# Side-chain swaps in a minibinder against a Cyanophyceae anti-sigma factor antagonist

The target is an anti-sigma factor antagonist from Cyanophyceae.

Target sequence: MANTVEVIKLSGVFGGPQAQEFRQTISELVQGGTKALLLDCGNVTFIDSSGLGALVVALKTVRAGGGQLYLCNIPKQMMMLFELTSMDKVFQILKDAEEFFSLKLPPQQTSN

Starting binder: SREEALQRIKRILIRLNEDLINQFYKAIDNGDMDEVIRLAKKVVREEGLDPKLLPTVLAAAVEMFLDSD

Modelled complex:
Amino acid sequence: MANTVEVIKLSGVFGGPQAQEFRQTISELVQGGTKALLLDCGNVTFIDSSGLGALVVALKTVRAGGGQLYLCNIPKQMMMLFELTSMDKVFQILKDAEEFFSLKLPPQQTSN
Amino acid sequence: SREEALQRIKRILIRLNEDLINQFYKAIDNGDMDEVIRLAKKVVREEGLDPKLLPTVLAAAVEMFLDSD
Repeated sequence: MANTVEVIKLSGVFGGPQAQEFRQTISELVQGGTKALLLDCGNVTFIDSSGLGALVVALKTVRAGGGQLYLCNIPKQMMMLFELTSMDKVFQILKDAEEFFSLKLPPQQTSN
Repeated sequence: SREEALQRIKRILIRLNEDLINQFYKAIDNGDMDEVIRLAKKVVREEGLDPKLLPTVLAAAVEMFLDSD
């Protein structure tokens, strides 16, 4: 019973167990009908390779469900990892949540 | 350009062999980006690519994974 549009605020150290829990959360939201998902990264203090991998898997999960995944407020250290791995070219990155809600977001539906 | 380099790397990955592509996909699906990086370094070394192309190999593998069935 997830909303068609969801925002998740990531915080602290994103890797290892936090990344595994995150993957489960994304899977449940997509199965529940989420079609537009924003990850607000403003409070992330550190991300490692396992966290980056979890984000890639989440992107595939959301797309497989017919949805779109966006990131915003990416802190400088996280953006450096993205640039070093070219993941800044893979993800749709927005300035902030205001930009996200200015998009043409899907109506609330559970199909897909 | 960057996009041209990306497309060229994707063509190389497709040409290499199915086992290597499947190793990338399995590693990404497991969230094991350290293994993905190791595989990408192997491609750079074995294909004689400029080491600066390592991030492009990573992006190509991830994009192919995202587009896979």

Every structure and outcome here is computed, not measured in an assay.

## M33T

In the starting binder, our first parent, Met33 on helix 3 lies against target Ser49, Leu52 and Gly53. Swapping it for threonine is predicted to weaken binding sharply. Thr33 reaches only target Ser49, and the neighboring binder Asp34 loses its hydrogen bond to that serine. A short, branched side chain probably cannot fill the space that methionine occupies.

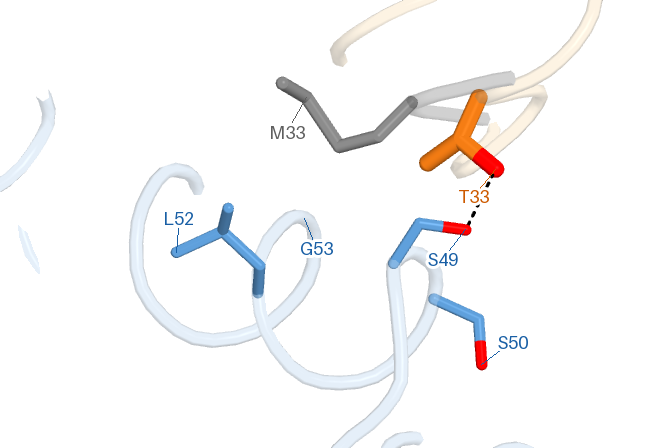
M33T beside target Ser49, Leu52 and Gly53, with the old side chain gray, the new one orange and target residues blue. Throughout, dashed lines are the polar contacts of just the one model drawn; a bond that most other predictions lack is treated as absent in the text.

## I28Y and P55M

Binder Ile28 on helix 2 rests on target Val56, and binder Pro55 on helix 4 rests on target Leu84. Replacing them with tyrosine and methionine is expected to hurt badly. The mutant has no reliable predicted placement, so its contacts cannot be read. Both new side chains are larger and may crowd the interface, but neither can be blamed alone.

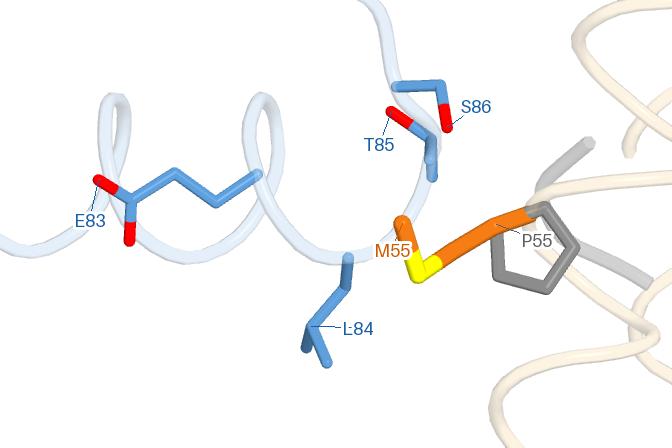
P55M with target Glu83, Leu84, Thr85 and Ser86.

## M33R and E63K

Arginine replaces binder Met33 next to target Leu52, while lysine replaces helix 4's Glu63, which only grazes target Lys89 and Val90. Predicted binding is greatly reduced, and the bound arrangement becomes uncertain. Burying a charge at the methionine's site could be costly, as could bringing a lysine near target Lys89.

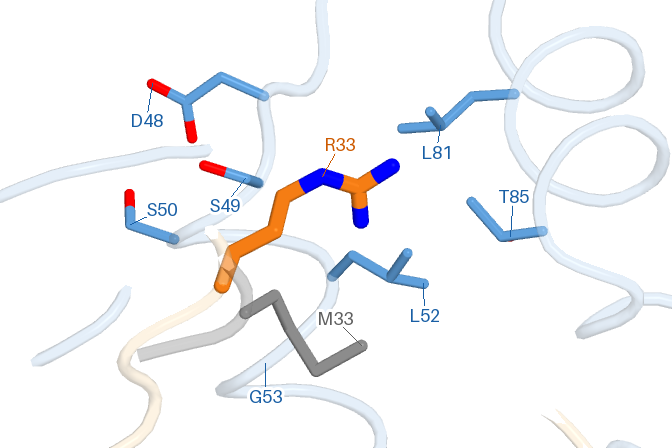
M33R overlaid on the parent's pose, near target Asp48, Ser49, Leu52 and Thr85.

## R2A and S68N

Binder Arg2 on helix 1 hydrogen-bonds to target Ser86 and leans on target Lys89. In the binder's tail, Ser68 hydrogen-bonds to target Lys60 through both backbone and side chain. With alanine and asparagine in their places, predicted binding is essentially unchanged, and the parent stays. Ala2 hardly reaches the target, and Asn68 keeps just the backbone bond, suggesting that the lost side-chain bonds contribute little.

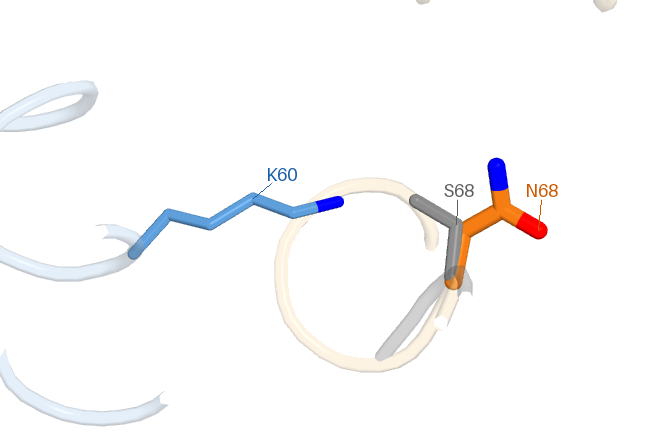
S68N next to target Lys60.

## D29M and D34I

Two binder aspartates become hydrophobic: Asp29 on helix 2, which brushes target Arg23 and Val57, and Asp34 on helix 3, which hydrogen-bonds to target Ser49. The pair is predicted to diminish binding. Met29 stays peripheral and Ile34 cannot make the serine bond, although binder Pro55 gains a backbone hydrogen bond to target Ser86. The missing Asp34 bond is a plausible cause, but the swaps are not separated.

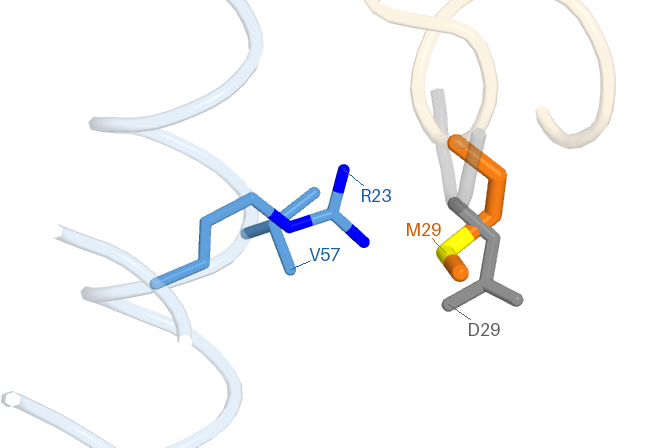
D29M with target Arg23 and Val57.

## M33E and F65E

Binder Phe65 on helix 4 lies across target Val56 and Lys60, with a backbone hydrogen bond to the lysine. This mutant puts glutamate both there and at binder Met33, the partner of target Leu52. It is expected to reduce affinity severely, and no dependable complex emerges. Charging two hydrophobic contact residues likely removes packing and adds a cost for shedding water.

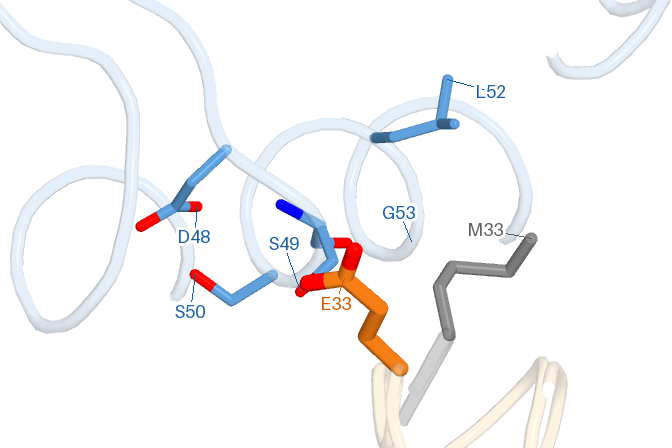
M33E superimposed on the parent's pose, beside target Asp48, Ser49, Leu52 and Gly53.

## D29A and L58I

Binder Asp29, in slight contact with target Arg23 and Val57, becomes alanine. Leu58 on binder helix 4, which sits against target Thr85, becomes isoleucine. Predicted binding is improved, and this mutant becomes the parent. Both new residues touch what the old ones did, so the contacts do not explain the gain. Alanine favors a helix more than aspartate does, which might contribute.

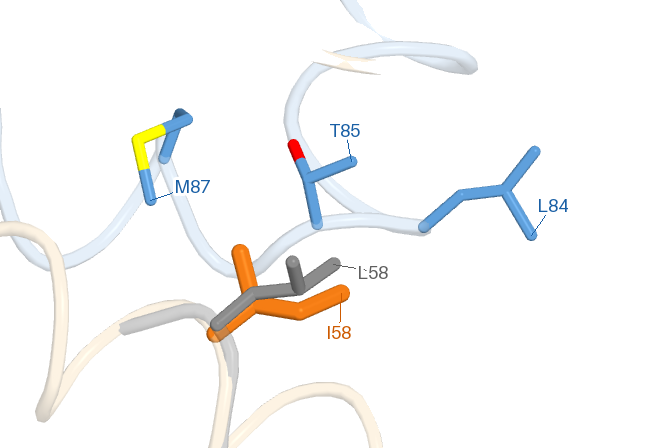
L58I among target Leu84, Thr85 and Met87.

## P55S

In the new parent, binder Pro55 makes a backbone hydrogen bond to target Ser86. A swap to serine leaves predicted binding about the same and is not kept. Ser55 hydrogen-bonds to that same target residue and nestles against target Thr85. A small polar side chain seems able to stand in for the proline ring.

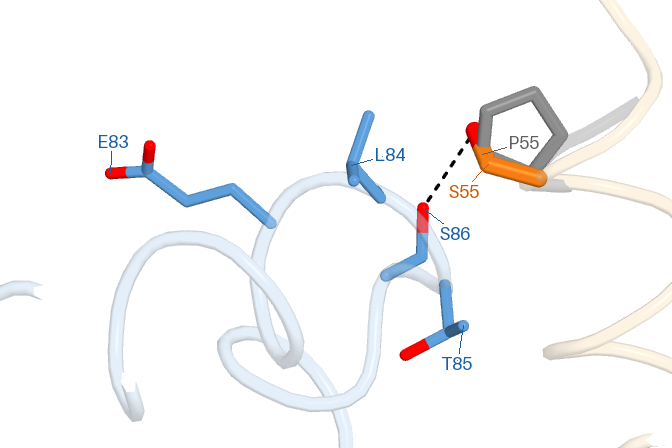
P55S facing target Leu84, Thr85 and Ser86.

## F65W

Binder Phe65, which covers target Val56 and Lys60, becomes tryptophan. The swap is predicted to strengthen binding and is carried forward. Trp65 retains those contacts and the backbone bond, and extends to target Val57. Elsewhere, binder Arg2 picks up a hydrogen bond to target Ser86, while binder Val62 loses its packing against target Val56. The larger ring probably helps by covering more of the target helix's nonpolar face.

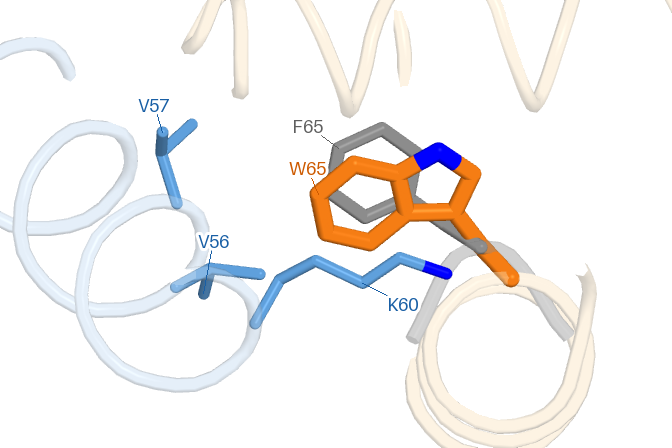
F65W against target Val56, Val57 and Lys60.

## G31Y and A59T

Gly31, in a binder loop, skims target Ser49, Ser50, Gly53 and Val57. Ala59 on binder helix 4 lightly touches target Thr85, Ser86, Met87 and Val90. Enlarging them to tyrosine and threonine is expected to hurt a great deal.

Tyr31 spreads over target Ala19, Ser50, Gly53, Ala54 and Val57, while Thr59 adds nothing. However, binder Arg2 loses its bond to target Ser86, and binder Pro55 comes off target Leu84. Extra bulk may shift the binder, or the loop may need glycine's flexibility.

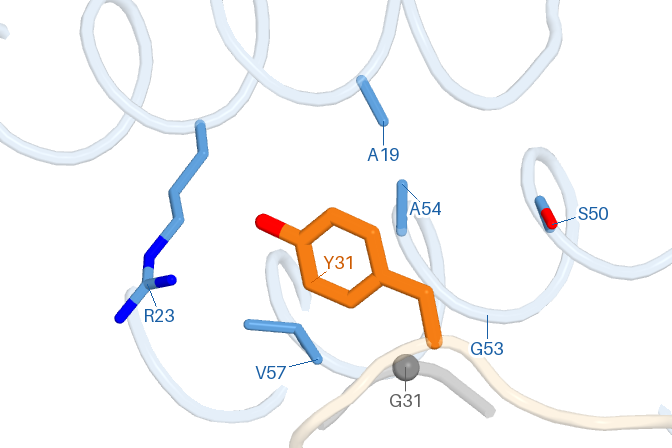
G31Y with target Ala19, Ser50, Gly53, Ala54 and Val57.

## M33E and P55T

Glutamate again replaces binder Met33 at target Ser49, Leu52 and Gly53. This time threonine also replaces binder Pro55, which now contacts target Leu84 and Thr85. Predicted binding falls steeply, with no trustworthy placement of the binder. Since serine is tolerated at binder position 55, the glutamate is the likelier culprit, though threonine's branching could also matter.

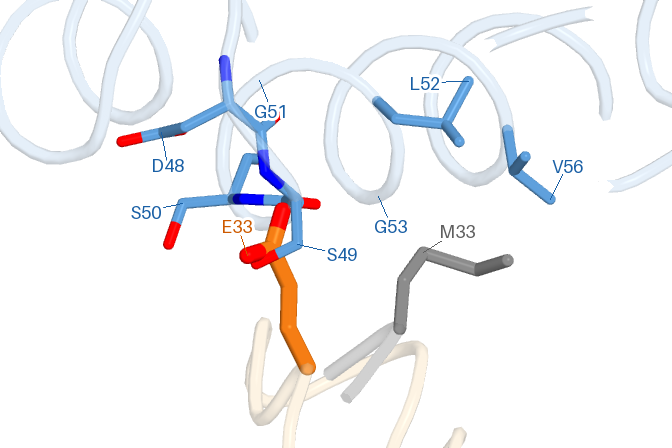
M33E laid onto the parent's pose, with target Asp48, Ser49, Leu52, Gly53 and Val56.

## L66H and S68T

Leu66 on binder helix 4 sits against target Leu59 and Lys60, and both it and binder Ser68 make backbone hydrogen bonds to that lysine. Histidine and threonine here are predicted to weaken binding. His66 keeps the packing partners and adds target Arg63, to which its backbone bond moves. Thr68 bonds to target Lys60 and Arg63, and binder Val62 returns to target Val56. These additions may not repay the loss of a fully nonpolar partner for target Leu59.

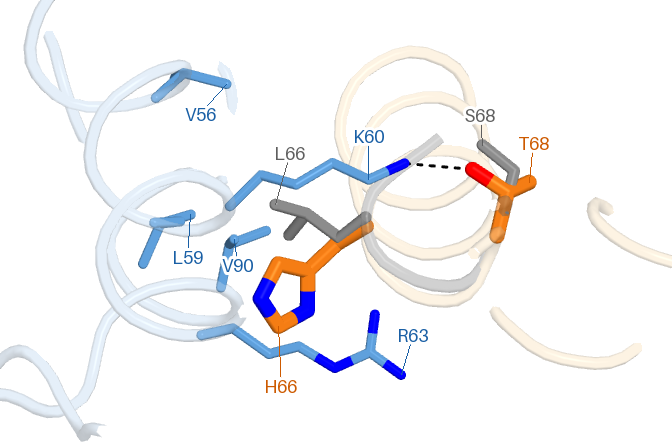
L66H and S68T near target Leu59, Lys60 and Arg63.

## R2Y and W65Y

Binder Arg2 bonds to target Ser86 but also lies against the like-charged target Lys89, while binder Trp65 spans target Val56, Val57 and Lys60. Turning both into tyrosine is expected to make little difference, so the parent is retained. Tyr2 contacts target Lys89 without the repulsion. Tyr65 holds target Lys60 but gives up the valines, and binder Val62 takes up target Val56. A gain at one site could be masking a loss at the other.

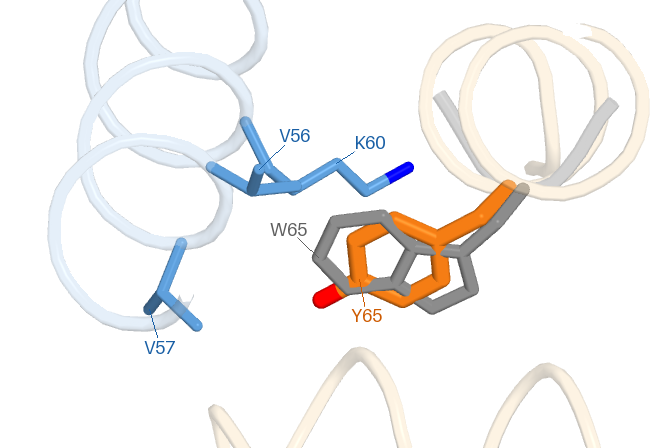
W65Y alongside target Val56, Val57 and Lys60.

## R2Y and L20V

Binder Arg2, beside target Ser86 and Lys89, again becomes tyrosine. The accompanying swap shortens helix 2's Leu20, which has no consistent target contact. Together they are predicted to boost binding, giving a new parent. Tyr2 rests on target Lys89, Val20 stays out of the interface, and binder Pro55 gains packing against target Ser86. Relief of charge repulsion is a reasonable explanation, but Val20 could also act through the binder's fold.

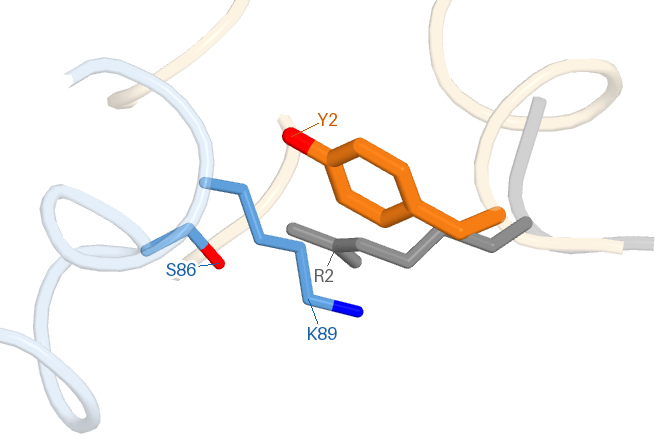
R2Y with target Ser86 and Lys89.

## V62M and L66M

On binder helix 4, Val62 contacts target Met87, and Leu66 contacts target Leu59 and Lys60. Methionine at both positions is expected to reduce affinity markedly. The old contacts survive, Met62 adds target Val56, and binder Pro55 gains a backbone bond to target Ser86, so lost contacts are not the explanation. The longer, more flexible chains may fit this surface less well.

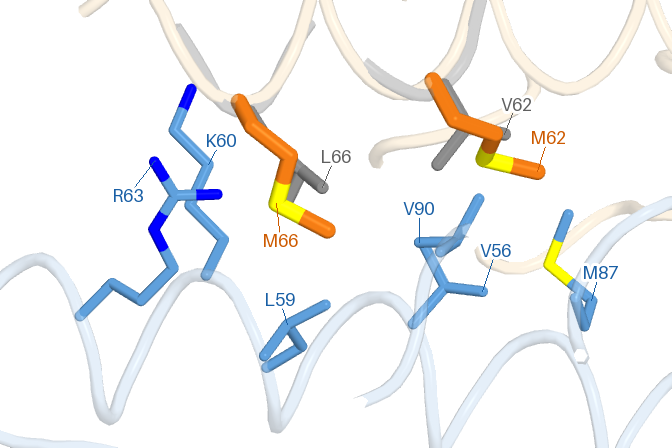
V62M and L66M among target Val56, Leu59, Lys60 and Met87.

## M33F and A59P

Binder Met33, at target Ser49, Leu52 and Gly53, becomes phenylalanine. Binder Ala59, just within reach of target Ser86 and Met87, becomes proline. Predicted binding is much reduced. Phe33 additionally reaches target Val56, Thr85 and Met87, and Pro59 presses on target Ser86 and Met87. Meanwhile, binder Pro55 trades its packing on target Leu84, Thr85 and Ser86 for a backbone bond to the serine. A proline inside helix 4 probably distorts it, so this is no clean test of phenylalanine.

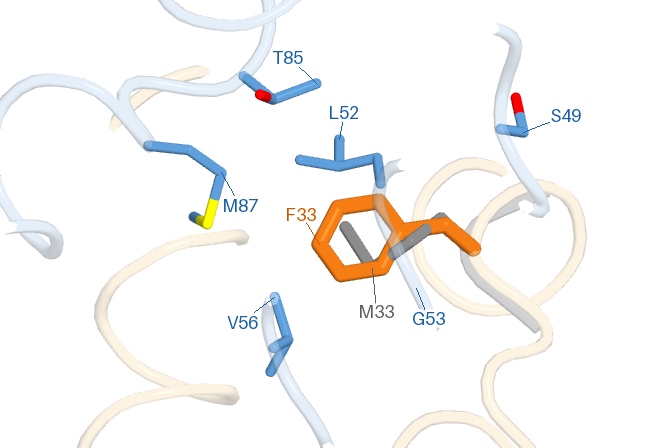
M33F with target Ser49, Leu52, Val56, Thr85 and Met87.

## I58D

Binder Ile58, which lies against target Thr85, becomes aspartate. Predicted binding is roughly unchanged, and the parent keeps isoleucine. Asp58 still touches the threonine, now joined by binder Ile37, while binder Met33 and Pro55 slip off target Gly53 and Ser86, respectively. This site may be exposed enough for a charge to stay hydrated.

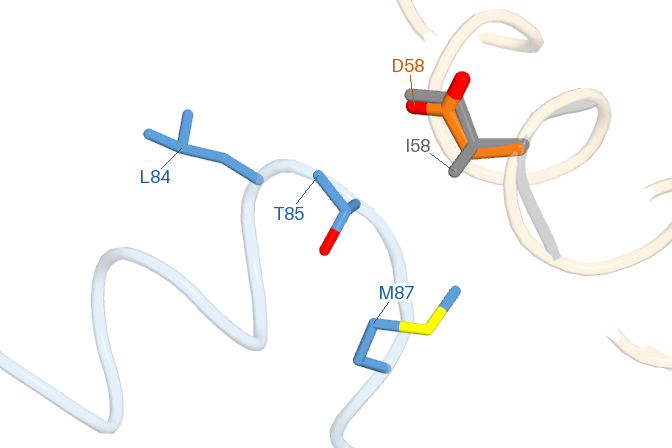
I58D beside target Leu84, Thr85 and Met87.

## A29M and L66E

Methionine replaces binder Ala29, which grazes target Val57, and glutamate replaces binder Leu66 at target Leu59 and Lys60. This mutant is predicted to diminish binding. Met29 gains no contacts. Glu66 forms a salt bridge with target Arg63 but leaves target Leu59, and binder Val62 picks up target Val56. The salt bridge may be a poor exchange for hydrophobic packing, although Met29 also appears in another unfavorable pair.

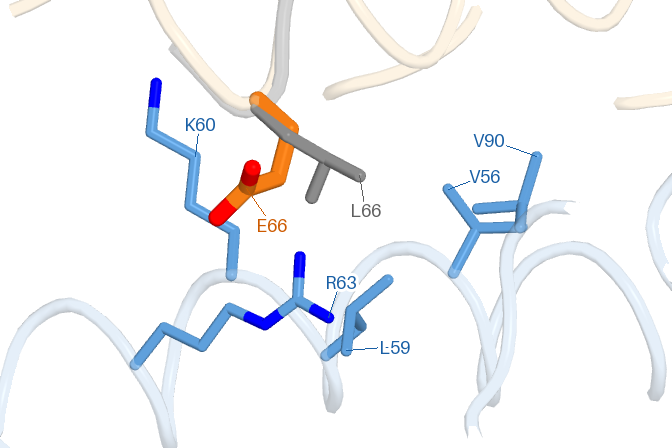
L66E near target Leu59, Lys60 and Arg63.

## G31N and L66M

The binder's loop Gly31, loosely touching target Arg23 and the area around target Gly53, becomes asparagine. Binder Leu66, on target Leu59 and Lys60, becomes methionine. The combination is expected to hurt and is not kept. Asn31 hydrogen-bonds to target Arg23 and contacts target Gly53 and Ala54, while Met66 adds target Val56. Those gains do not account for the outcome, which may reflect loop strain or methionine's flexibility.

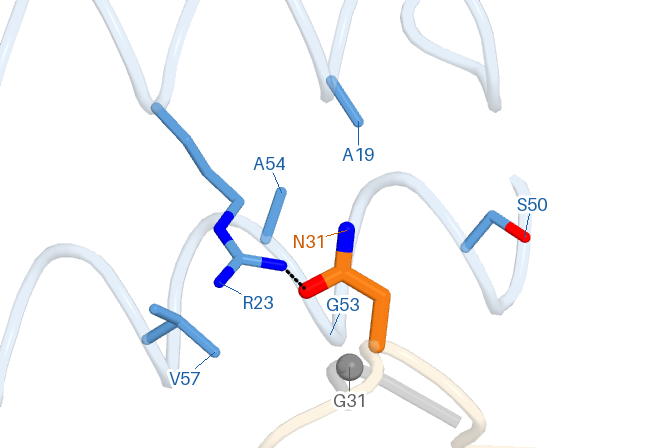
G31N with target Arg23, Gly53 and Ala54.

## The design carrying R2Y, L20V, D29A, L58I and F65W

The best design overall carries these five swaps. Its predicted binding is greatly improved over the start, and its interface is modelled with confidence.

Final binder: SYEEALQRIKRILIRLNEDVINQFYKAIANGDMDEVIRLAKKVVREEGLDPKLLPTVIAAAVEMWLDSD

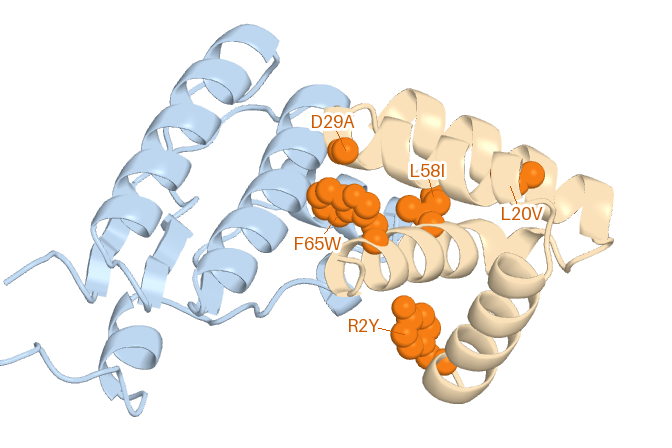
The whole final complex, with the target pale blue, the binder pale orange and side chains that differ from the start as orange spheres.

## What this target wants from a binder

The predictions favor hydrophobic cover along the target helix from Ser49 to Lys60. On the binder, that means methionine at 33 for target Leu52 and Gly53, tryptophan at 65 for target Val56 and Val57, and leucine at 66 for target Leu59. The evidence is cleanest at 33 and 65, where single swaps change the outcome.

Opposite target Leu84 to Met87, they favor compact binder residues: proline or serine at 55, alanine at 59 and valine at 62. Position 58 accepts either isoleucine or aspartate. At the edges, the favored binder keeps Asp34 for target Ser49, backbone hydrogen bonds to target Arg23 and Lys60, and an uncharged Tyr2 beside target Lys89. Tyr2, Val20, Ala29 and Ile58 all arrive in pairs, so their individual benefits are uncertain.

The predictions argue against shortening or charging binder position 33. From paired swaps, they also caution against replacing Gly31 or Leu66, adding bulk at 28, 55, 59 or 62, and putting proline in the middle of helix 4. Extra contacts alone are a poor guide, since several mutants gain them while predicted binding falls.